# Fitting a minibinder to the helices of a Vibrio cytochrome

How does a small protein grip a surface where greasy and charged side chains sit side by side? Our target, a c-type cytochrome from Vibrio, poses this problem across a set of helices. A binder has to cover hydrocarbon without stranding the polar groups nearby.

Target sequence: MNKPLLVLCMLLPTLALANPHKEIIEARQAAFQTVEENTDAIAAALRGSEIDWAALATLSAQLVEQTLLLQTAFPQGSTEDSKARTSIWENPDKFKEQLAKLDASMIQLNTAVLAQNQSGASDTIKEGLTTCKACHRSYRARR

Starting minibinder, 63 residues: MKYTLEELIKIGKRLKAKGYIAGEQILYYLKYNPDLVNTEPFLAYLERVVEKVGKEEFEKLKK

The two are predicted to dock like this:
């Protein structure tokens, strides 16, 4: 009547062939979240009357690190990502150029922050917000 | 200036051959943002790569 063999057969599907890109997909999703959070935090801090340059250096260094990670985070075949638009792999050069603009803007922002150049940081954060929005729109699937 | 383009190409290719993601990251830098190499943020990034790889092993990659 109730055979334990059925339970054993159901256990075999748990040998999931893990998506070989699971780690990079999780890393790029986290990187975009960090890029958004740190960019917003820096923009808010630069509008304040007292600027904590050490905190901005930490936040902007993390931006450089995460946007550099993103440059190599879209290997061919890493398409099982419900947050990612398929156009990334249909037009890979276009997406890579947007990632390069994002990376350049974050490097310029970090450079201005390390120099404690408030006007330079304010200008480069505006560019950083623009490149972040453009890249995020190109990456993020609707829904 | 801390690194020549020739050194960065060697470092990038050799790190990639050893399976370090930093190898691809350096080569992408050279392809898409070559004007940004040797900036302070780039050198800080490379210092973290040196810490991960080990100083003696990293120096071998430059030769």
């Amino acid at each position: 009547m109730n055979k334990p063999l059925l339970v054993l057969c159901m256990l075999l599907p748990t040998l999931a062939l893990a998506n070989p890109h699971k780690e990079i997909i999780e890393a790029r999703q986290a990187a975009f979240q960090t890029v958004e959070e740190n960019t917003d935090a820096i923009a808010a801090a630069l509008r304040g009357s007292e600027i904590d340059w050490a905190a901005l250096a930490t936040l902007s260094a993390q931006l450089v690190e995460q946007t550099l990670l993103l440059q190599t985070a879209f290997p061919q075949g890493s398409t099982e990502d419900s947050k990612a638009r398929t156009s990334i792999w249909e037009n890979p050069d276009k997406f890579k150029e947007q990632l390069a603009k994002l990376d350049a803007s974050m490097i310029q922002l970090n450079t201005a922050v390390l120099a404690q150049n408030q006007s330079g940081a304010s200008d480069t954060i505006k560019e950083g917000l623009t490149t972040c929005k453009a890249c995020h729109r190109s990456y993020r699937a609707r829904r | 200036m801390k690194y020549t383009l020739e050194e960065l190409i060697k470092i990038g290719k050799r790190l990639k051959a050893k399976g370090y993601i930093a190898g691809e990251q350096i080569l992408y830098y050279l392809k898409y943002n070559p004007d940004l190499v040797n900036t302070e943020p780039f050198l800080a990034y490379l210092e973290r790569v040196v810490e991960k790889v080990g100083k003696e092993e990293f120096e071998k990659l430059k030769k």

The binder's second and third helices, and the loop between them, face a site with hydrophobic target residues such as L68, A100 and I107 and charged ones such as E65 and K96. All structures and verdicts here come from computation, with no laboratory measurement behind them. Each variant is built on and compared with the best design so far, called the template. Mutations are always in the binder.

## 1. Y29F

Problem: Is Y29F, in helix 2, predicted to enhance affinity, reduce it or be neutral?

Solution: It is predicted to enhance affinity. Y29 packs against target L68 and I107, while F29 packs against target D103 and I107. Binder Y28 also gains a hydrogen bond to the backbone of target K96, and binder T39 reaches target I107. Removing the hydroxyl plausibly suits a ring in mostly nonpolar surroundings. Y29F joins the template.

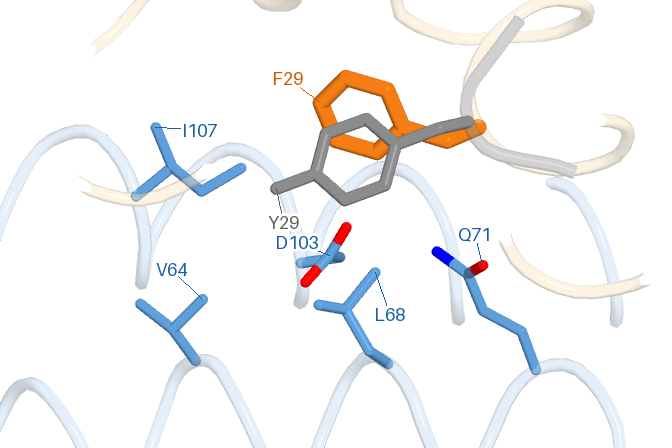
Y29F near target L68, D103 and I107, with the old side chain gray, the new one orange and target residues blue. These views use one predicted model apiece and draw its polar contacts as dashes; the text follows the consensus of the predictions, so the two can differ.

## 2. Q25D

Problem: How does Q25D affect modelled recognition of the target?

Solution: Modelled recognition suffers badly. Q25, in helix 2, rests against target T72, but the aspartate variant has no reliable docked structure. A shorter, charged side chain may be costly so close to target L68. The template keeps Q25.

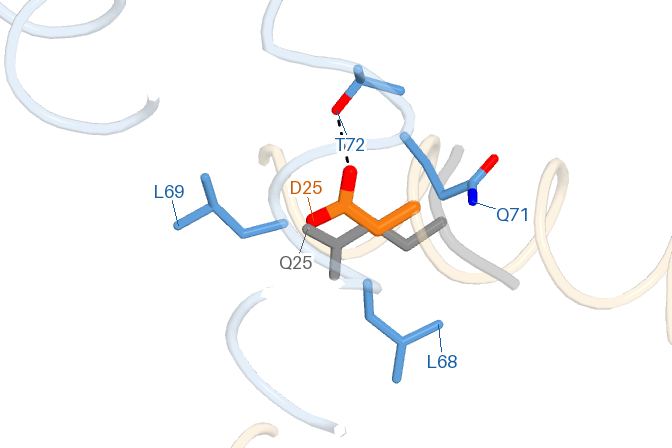
Q25D beside target L68, Q71 and T72.

## 3. Q25S

Problem: Does Q25S damage predicted binding?

Solution: It does; predicted binding suffers, though less than with aspartate. With serine replacing the glutamine that touches target T72, the binder's placement is uncertain. Serine is uncharged, so lost reach is a reasonable suspect. Q25 stays.

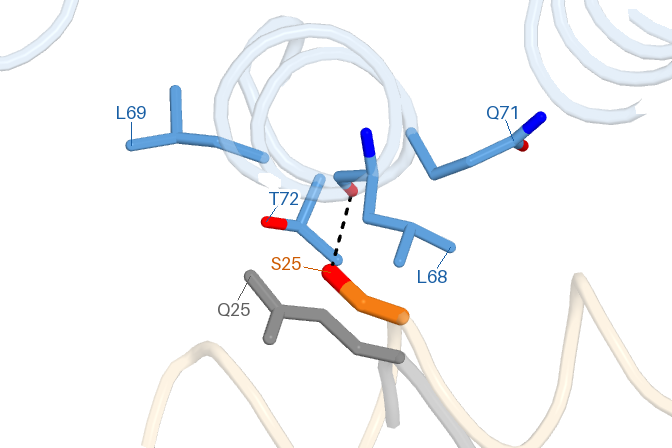
Q25S with target L68, Q71 and T72.

## 4. Q25N

Problem: Does Q25N leave computed binding unchanged?

Solution: No, computed binding drops steeply. Asparagine keeps glutamine's amide but is one methylene shorter, and the complex with Q25 against target T72 gives way to an uncertain arrangement. An amide alone is apparently not enough, and the mutation is dropped.

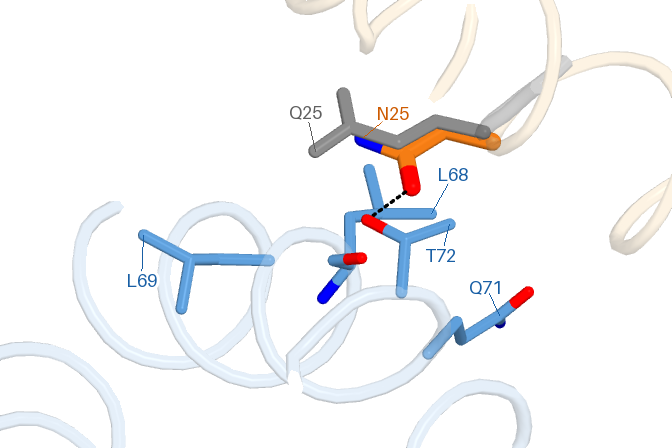
Q25N next to target L68, Q71 and T72.

## 5. F29W

Problem: Should we expect F29W to raise affinity, lower it or make no difference?

Solution: Expected affinity is lower. W29 keeps target I107 but trades target D103 for L68. Binder Y28 loses its backbone hydrogen bond to target K96, and binder T39 loses target I107. Binder Q25 moves from target T72 to a hydrogen bond with the L68 backbone, while binder N33 gains packing on target A104. The larger ring seems to shift its neighbours unhelpfully, so F29 remains.

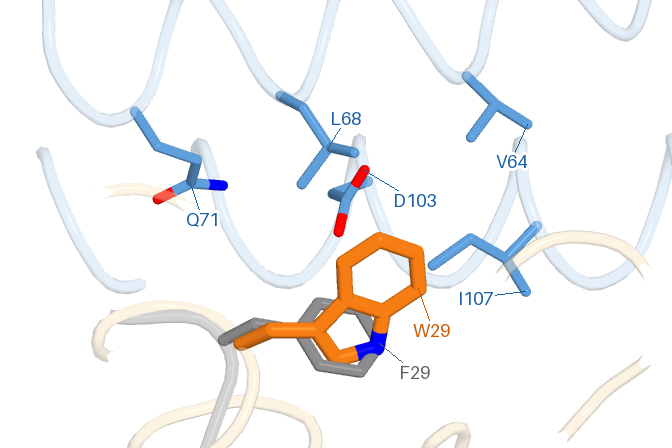
F29W among target L68, D103 and I107.

## 6. P41L

Problem: What does P41L do to predicted recognition?

Solution: Predicted recognition suffers severely. P41, early in helix 3, fits against target V64, I107 and N110, whereas the leucine variant cannot be placed with confidence. Leucine is hydrophobic too, but it projects farther and lacks the ring that restrains the backbone. Either difference could matter. Proline stays.

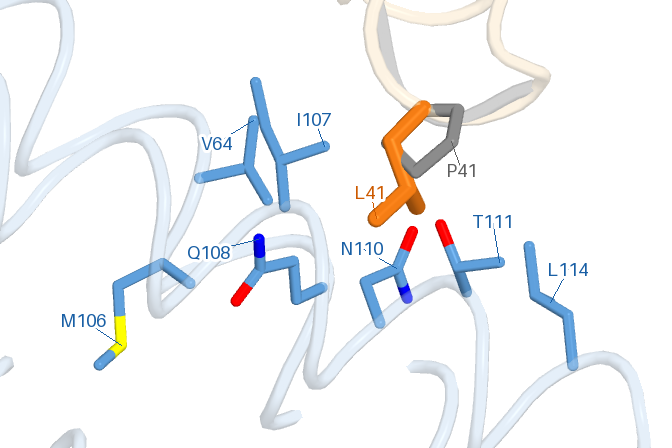
P41L near target V64, I107 and N110, with the variant laid onto the earlier design's pose.

## 7. R48K

Problem: Is R48K harmful to modelled binding?

Solution: It isn't; modelled binding improves. In the template, R48 on helix 3 only grazes target E65, while K48 forms a salt bridge with it. Both are positive, so lysine's compact, flexible tip may simply meet the carboxylate more easily. R48K is carried forward.

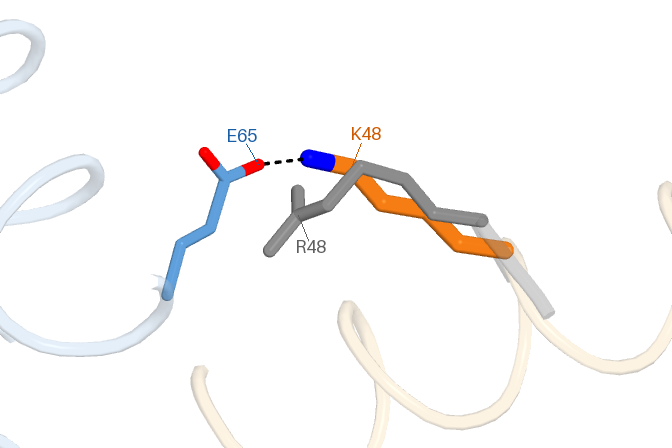
R48K opposite target E65.

## 8. Q25N with K48 in place

Problem: On the updated template, is predicted binding unchanged by Q25N?

Solution: No, predicted binding goes down. Here Q25 hydrogen-bonds to target T72, while N25 only brushes target L68, Q71 and T72. This supports the idea that the position needs glutamine's length, and Q25 is retained.

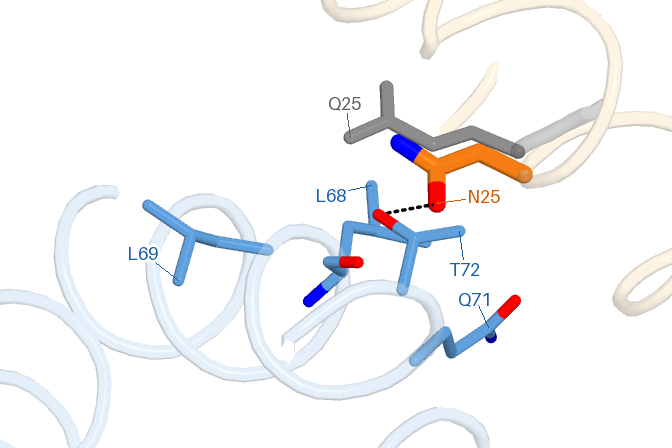
Q25N facing target L68, Q71 and T72.

## 9. Y45F

Problem: Is the computed effect of Y45F on affinity favorable, unfavorable or neutral?

Solution: Computed affinity is about the same. Either ring, on helix 3, packs against target L68, suggesting that the hydroxyl adds little. Binder Q25 switches its hydrogen bond from target T72 to the L68 backbone, and binder E24 and P41 lose touch with target T72 and T111 respectively. With no clear gain, the template keeps Y45.

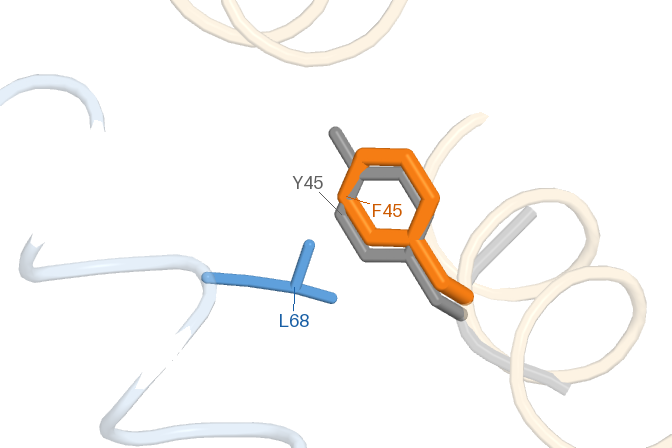
Y45F against target L68.

## 10. E40L

Problem: How well is the binder predicted to recognise its target after E40L?

Solution: Predicted recognition looks essentially the same. E40, in helix 3, packs against target L114, but L40 hardly reaches it, and binder P41 loses target T111. Putting one leucine near another seems to offer little unless they actually pack. The mutation is not kept.

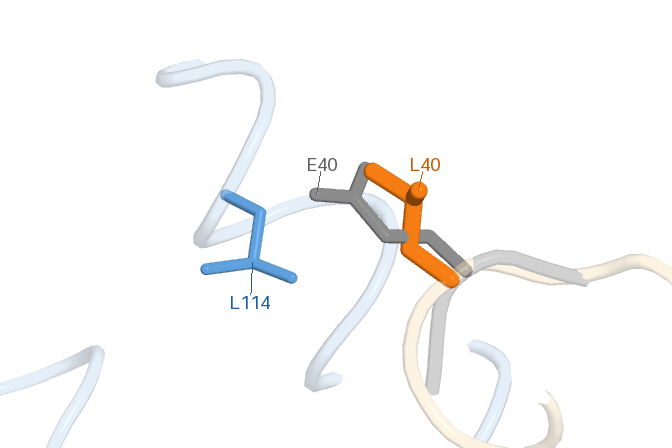
E40L near target L114.

## 11. Y28R, E40D and P41L

Problem: Do Y28R, E40D and P41L together damage expected binding?

Solution: They do; expected binding suffers heavily. In the template, Y28 contacts target Q71 and K96, E40 contacts target L114, and P41 contacts target I107, N110 and T111. The variant has no dependable pose. P41L was very damaging alone and may be enough to explain this, leaving the other mutations unjudged. None is kept.

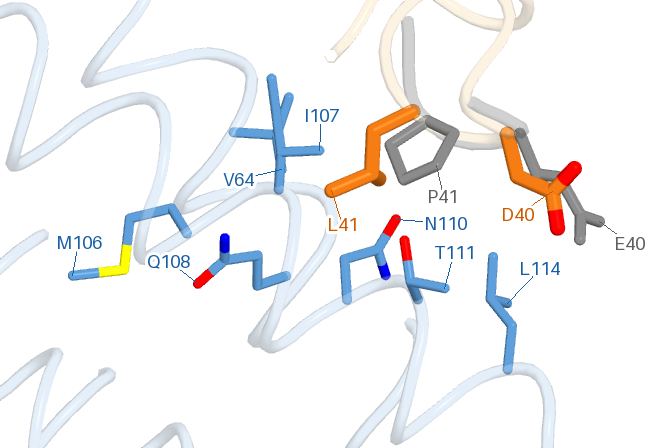
P41L and E40D near target I107, N110, T111 and L114, with the variant laid onto the earlier design's pose.

## 12. Y32R

Problem: Does modelled binding stay level with Y32R?

Solution: No, modelled binding falls sharply. Y32, in helix 2, lies against target K96, E97 and A100, and with arginine there is no convincing docked arrangement. Arginine could in principle pair with target E97, but it removes a broad ring and brings positive charge near target K96. Y32 stays.

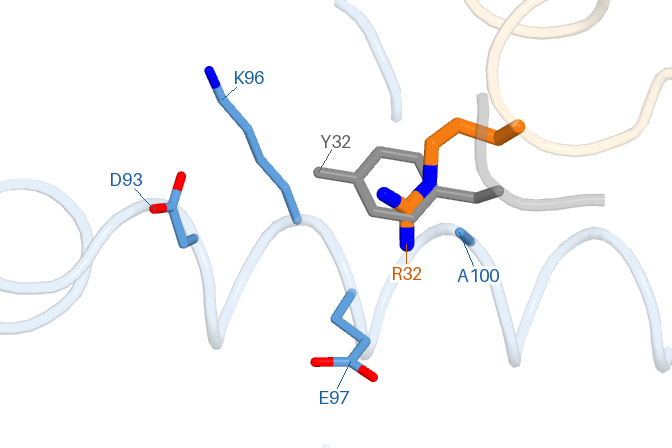
Y32R beside target K96, E97 and A100.

## 13. F42Y

Problem: Would F42Y be predicted to strengthen, weaken or preserve affinity?

Solution: It is predicted to strengthen affinity. F42, in helix 3, has no consistent contact with the target, whereas Y42 packs against target L68. Binder F29 now reaches that leucine too. Better coverage of L68 is a likely reason, although the contacts reveal no specific partner for the added hydroxyl. F42Y enters the template.

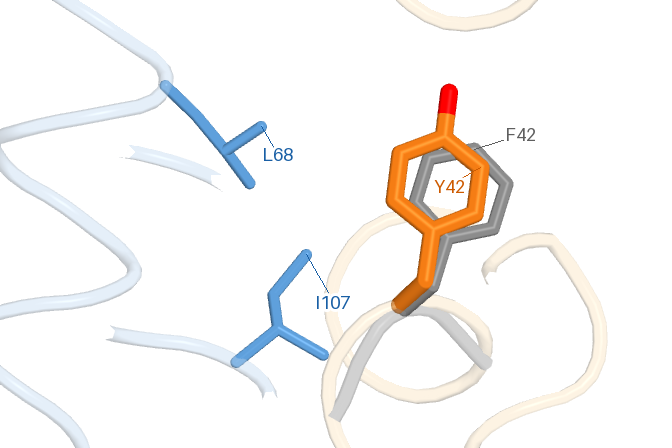
F42Y with target L68 and I107.

## 14. I21H, E24T and Y28H

Problem: What happens to computed recognition with I21H, E24T and Y28H?

Solution: Computed recognition is far poorer. In the template, I21 and E24 pack against target T72, while Y28 contacts target Q71 and K96 and hydrogen-bonds to the K96 backbone. The variant yields no trustworthy pose. Changing this much of helix 2 may disrupt its fit, but no single mutation can be blamed. All are discarded.

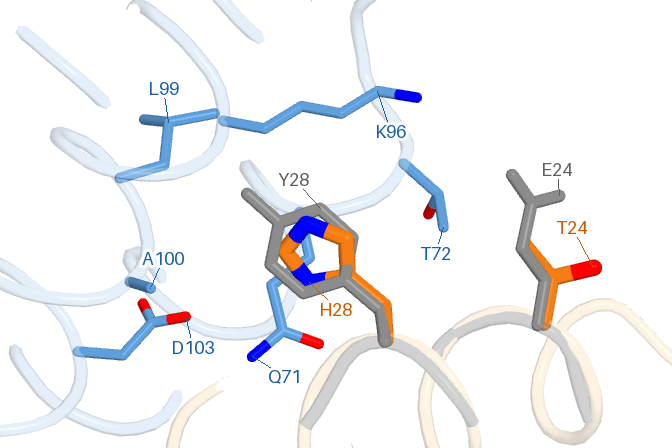
Y28H and E24T near target Q71, T72 and K96, with the variant laid onto the earlier design's pose.

## 15. Y28D, E40A and Y45H

Problem: Does combining Y28D, E40A and Y45H hurt predicted binding?

Solution: It doesn't; predicted binding improves. D28 replaces tyrosine's packing and backbone hydrogen bond with a salt bridge to target K96. H45 keeps the contact with target L68 and adds packing and a hydrogen bond to target E65. A40 only skims target L114, where E40 packed. Binder L36 also gains packing on target I107, and binder K48 on target E65.

Giving the target's charges complementary partners is a plausible explanation, but the credit belongs to the set. All three mutations join the template.

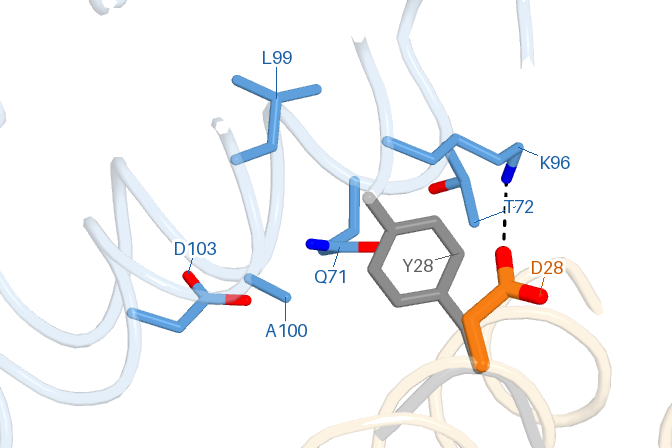
Y28D near target Q71, K96 and A100.

## 16. N33L

Problem: Is expected binding unaffected by N33L?

Solution: No, expected binding goes down a long way. N33, in the loop, hydrogen-bonds to the backbone of target A100, and the leucine variant has no well-defined placement. Leucine is similar in size, but its side chain cannot make that bond, which may help hold the loop in position. N33 stays.

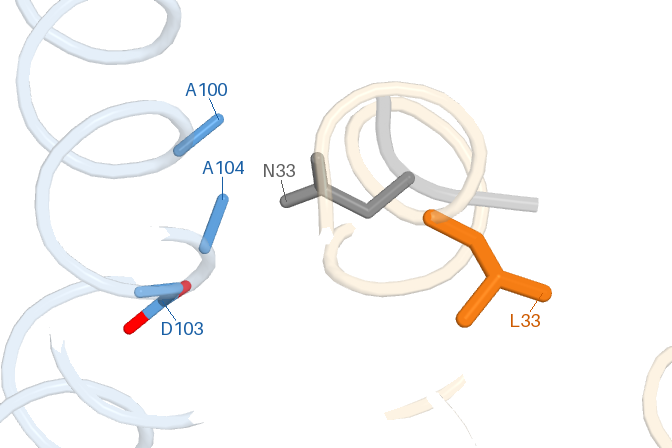
N33L near target A100, D103 and A104, with the variant laid onto the earlier design's pose.

## 17. E24L, F29G and K48R

Problem: Are E24L, F29G and K48R together predicted to be affinity-enhancing, affinity-reducing or neutral?

Solution: They are predicted to be strongly affinity-reducing. In the template, E24 packs against target T72, F29 against target L68 and I107, and K48 against target E65. No credible pose emerges for the variant. Glycine removes a central ring and tends to destabilise helices, making it a natural suspect, but this variant cannot separate the effects. The template stands.

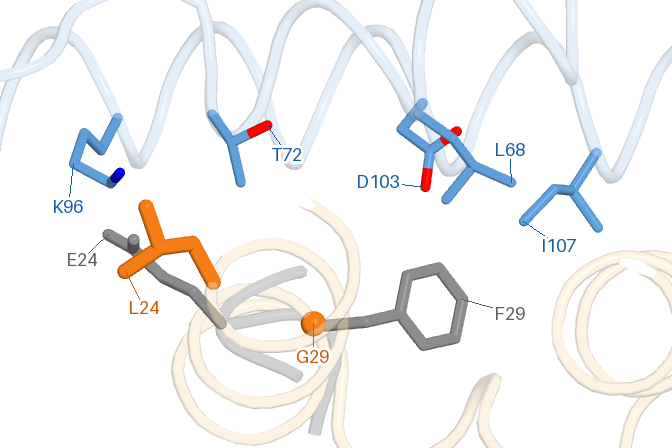
F29G and E24L with target L68, T72 and I107.

## 18. P41L with D28, A40 and H45 in place

Problem: How does P41L affect modelled recognition on this template?

Solution: Modelled recognition again suffers badly. P41 sits against target V64, I107 and N110, and with leucine the docking becomes unreliable. The repeated result suggests that the preference for proline persists as its neighbours change. P41 is kept.

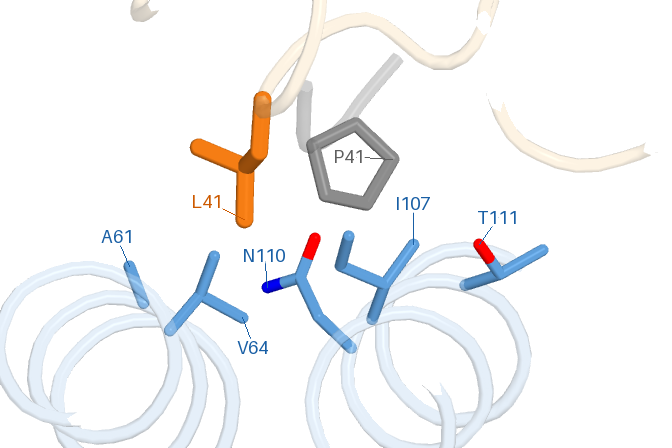
P41L near target V64, I107 and N110.

## What this target wants

The best design is variant 15, which carries Y28D, Y29F, E40A, F42Y, Y45H and R48K. Its interface is modelled with confidence, and its predicted binding is far better than the starting design's.

Final sequence: MKYTLEELIKIGKRLKAKGYIAGEQILDFLKYNPDLVNTAPYLAHLEKVVEKVGKEEFEKLKK

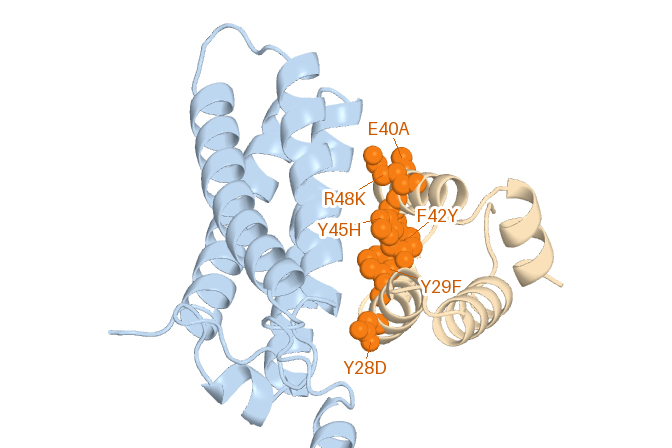
The final complex, with the target pale blue, the binder pale orange and side chains that differ from the start as orange spheres.

The predictions favor close packing over target L68 and I107. Phenylalanine at binder position 29 touches both and does better than tyrosine or tryptophan. Tyrosine at 42 adds to the coverage of L68, while binder L36, T39 and P41 gather around I107. Binder Y32 covers target K96, E97 and A100.

Around this core, they favor polar side chains that reach their partners: glutamine at binder position 25, beside target L68 and T72, asparagine at 33 for the target A100 backbone, and lysine at 48 near target E65. Binder D28 pairs with target K96 and binder H45 with target E65, though their benefit is seen only together with E40A. Binder I21 and E24 rest on target T72 but are never varied alone, and position 40 appears tolerant.

The changes to avoid, according to these predictions, are shortening Q25, enlarging F29 to tryptophan, replacing Y32 with arginine, and putting leucine in place of N33 or P41.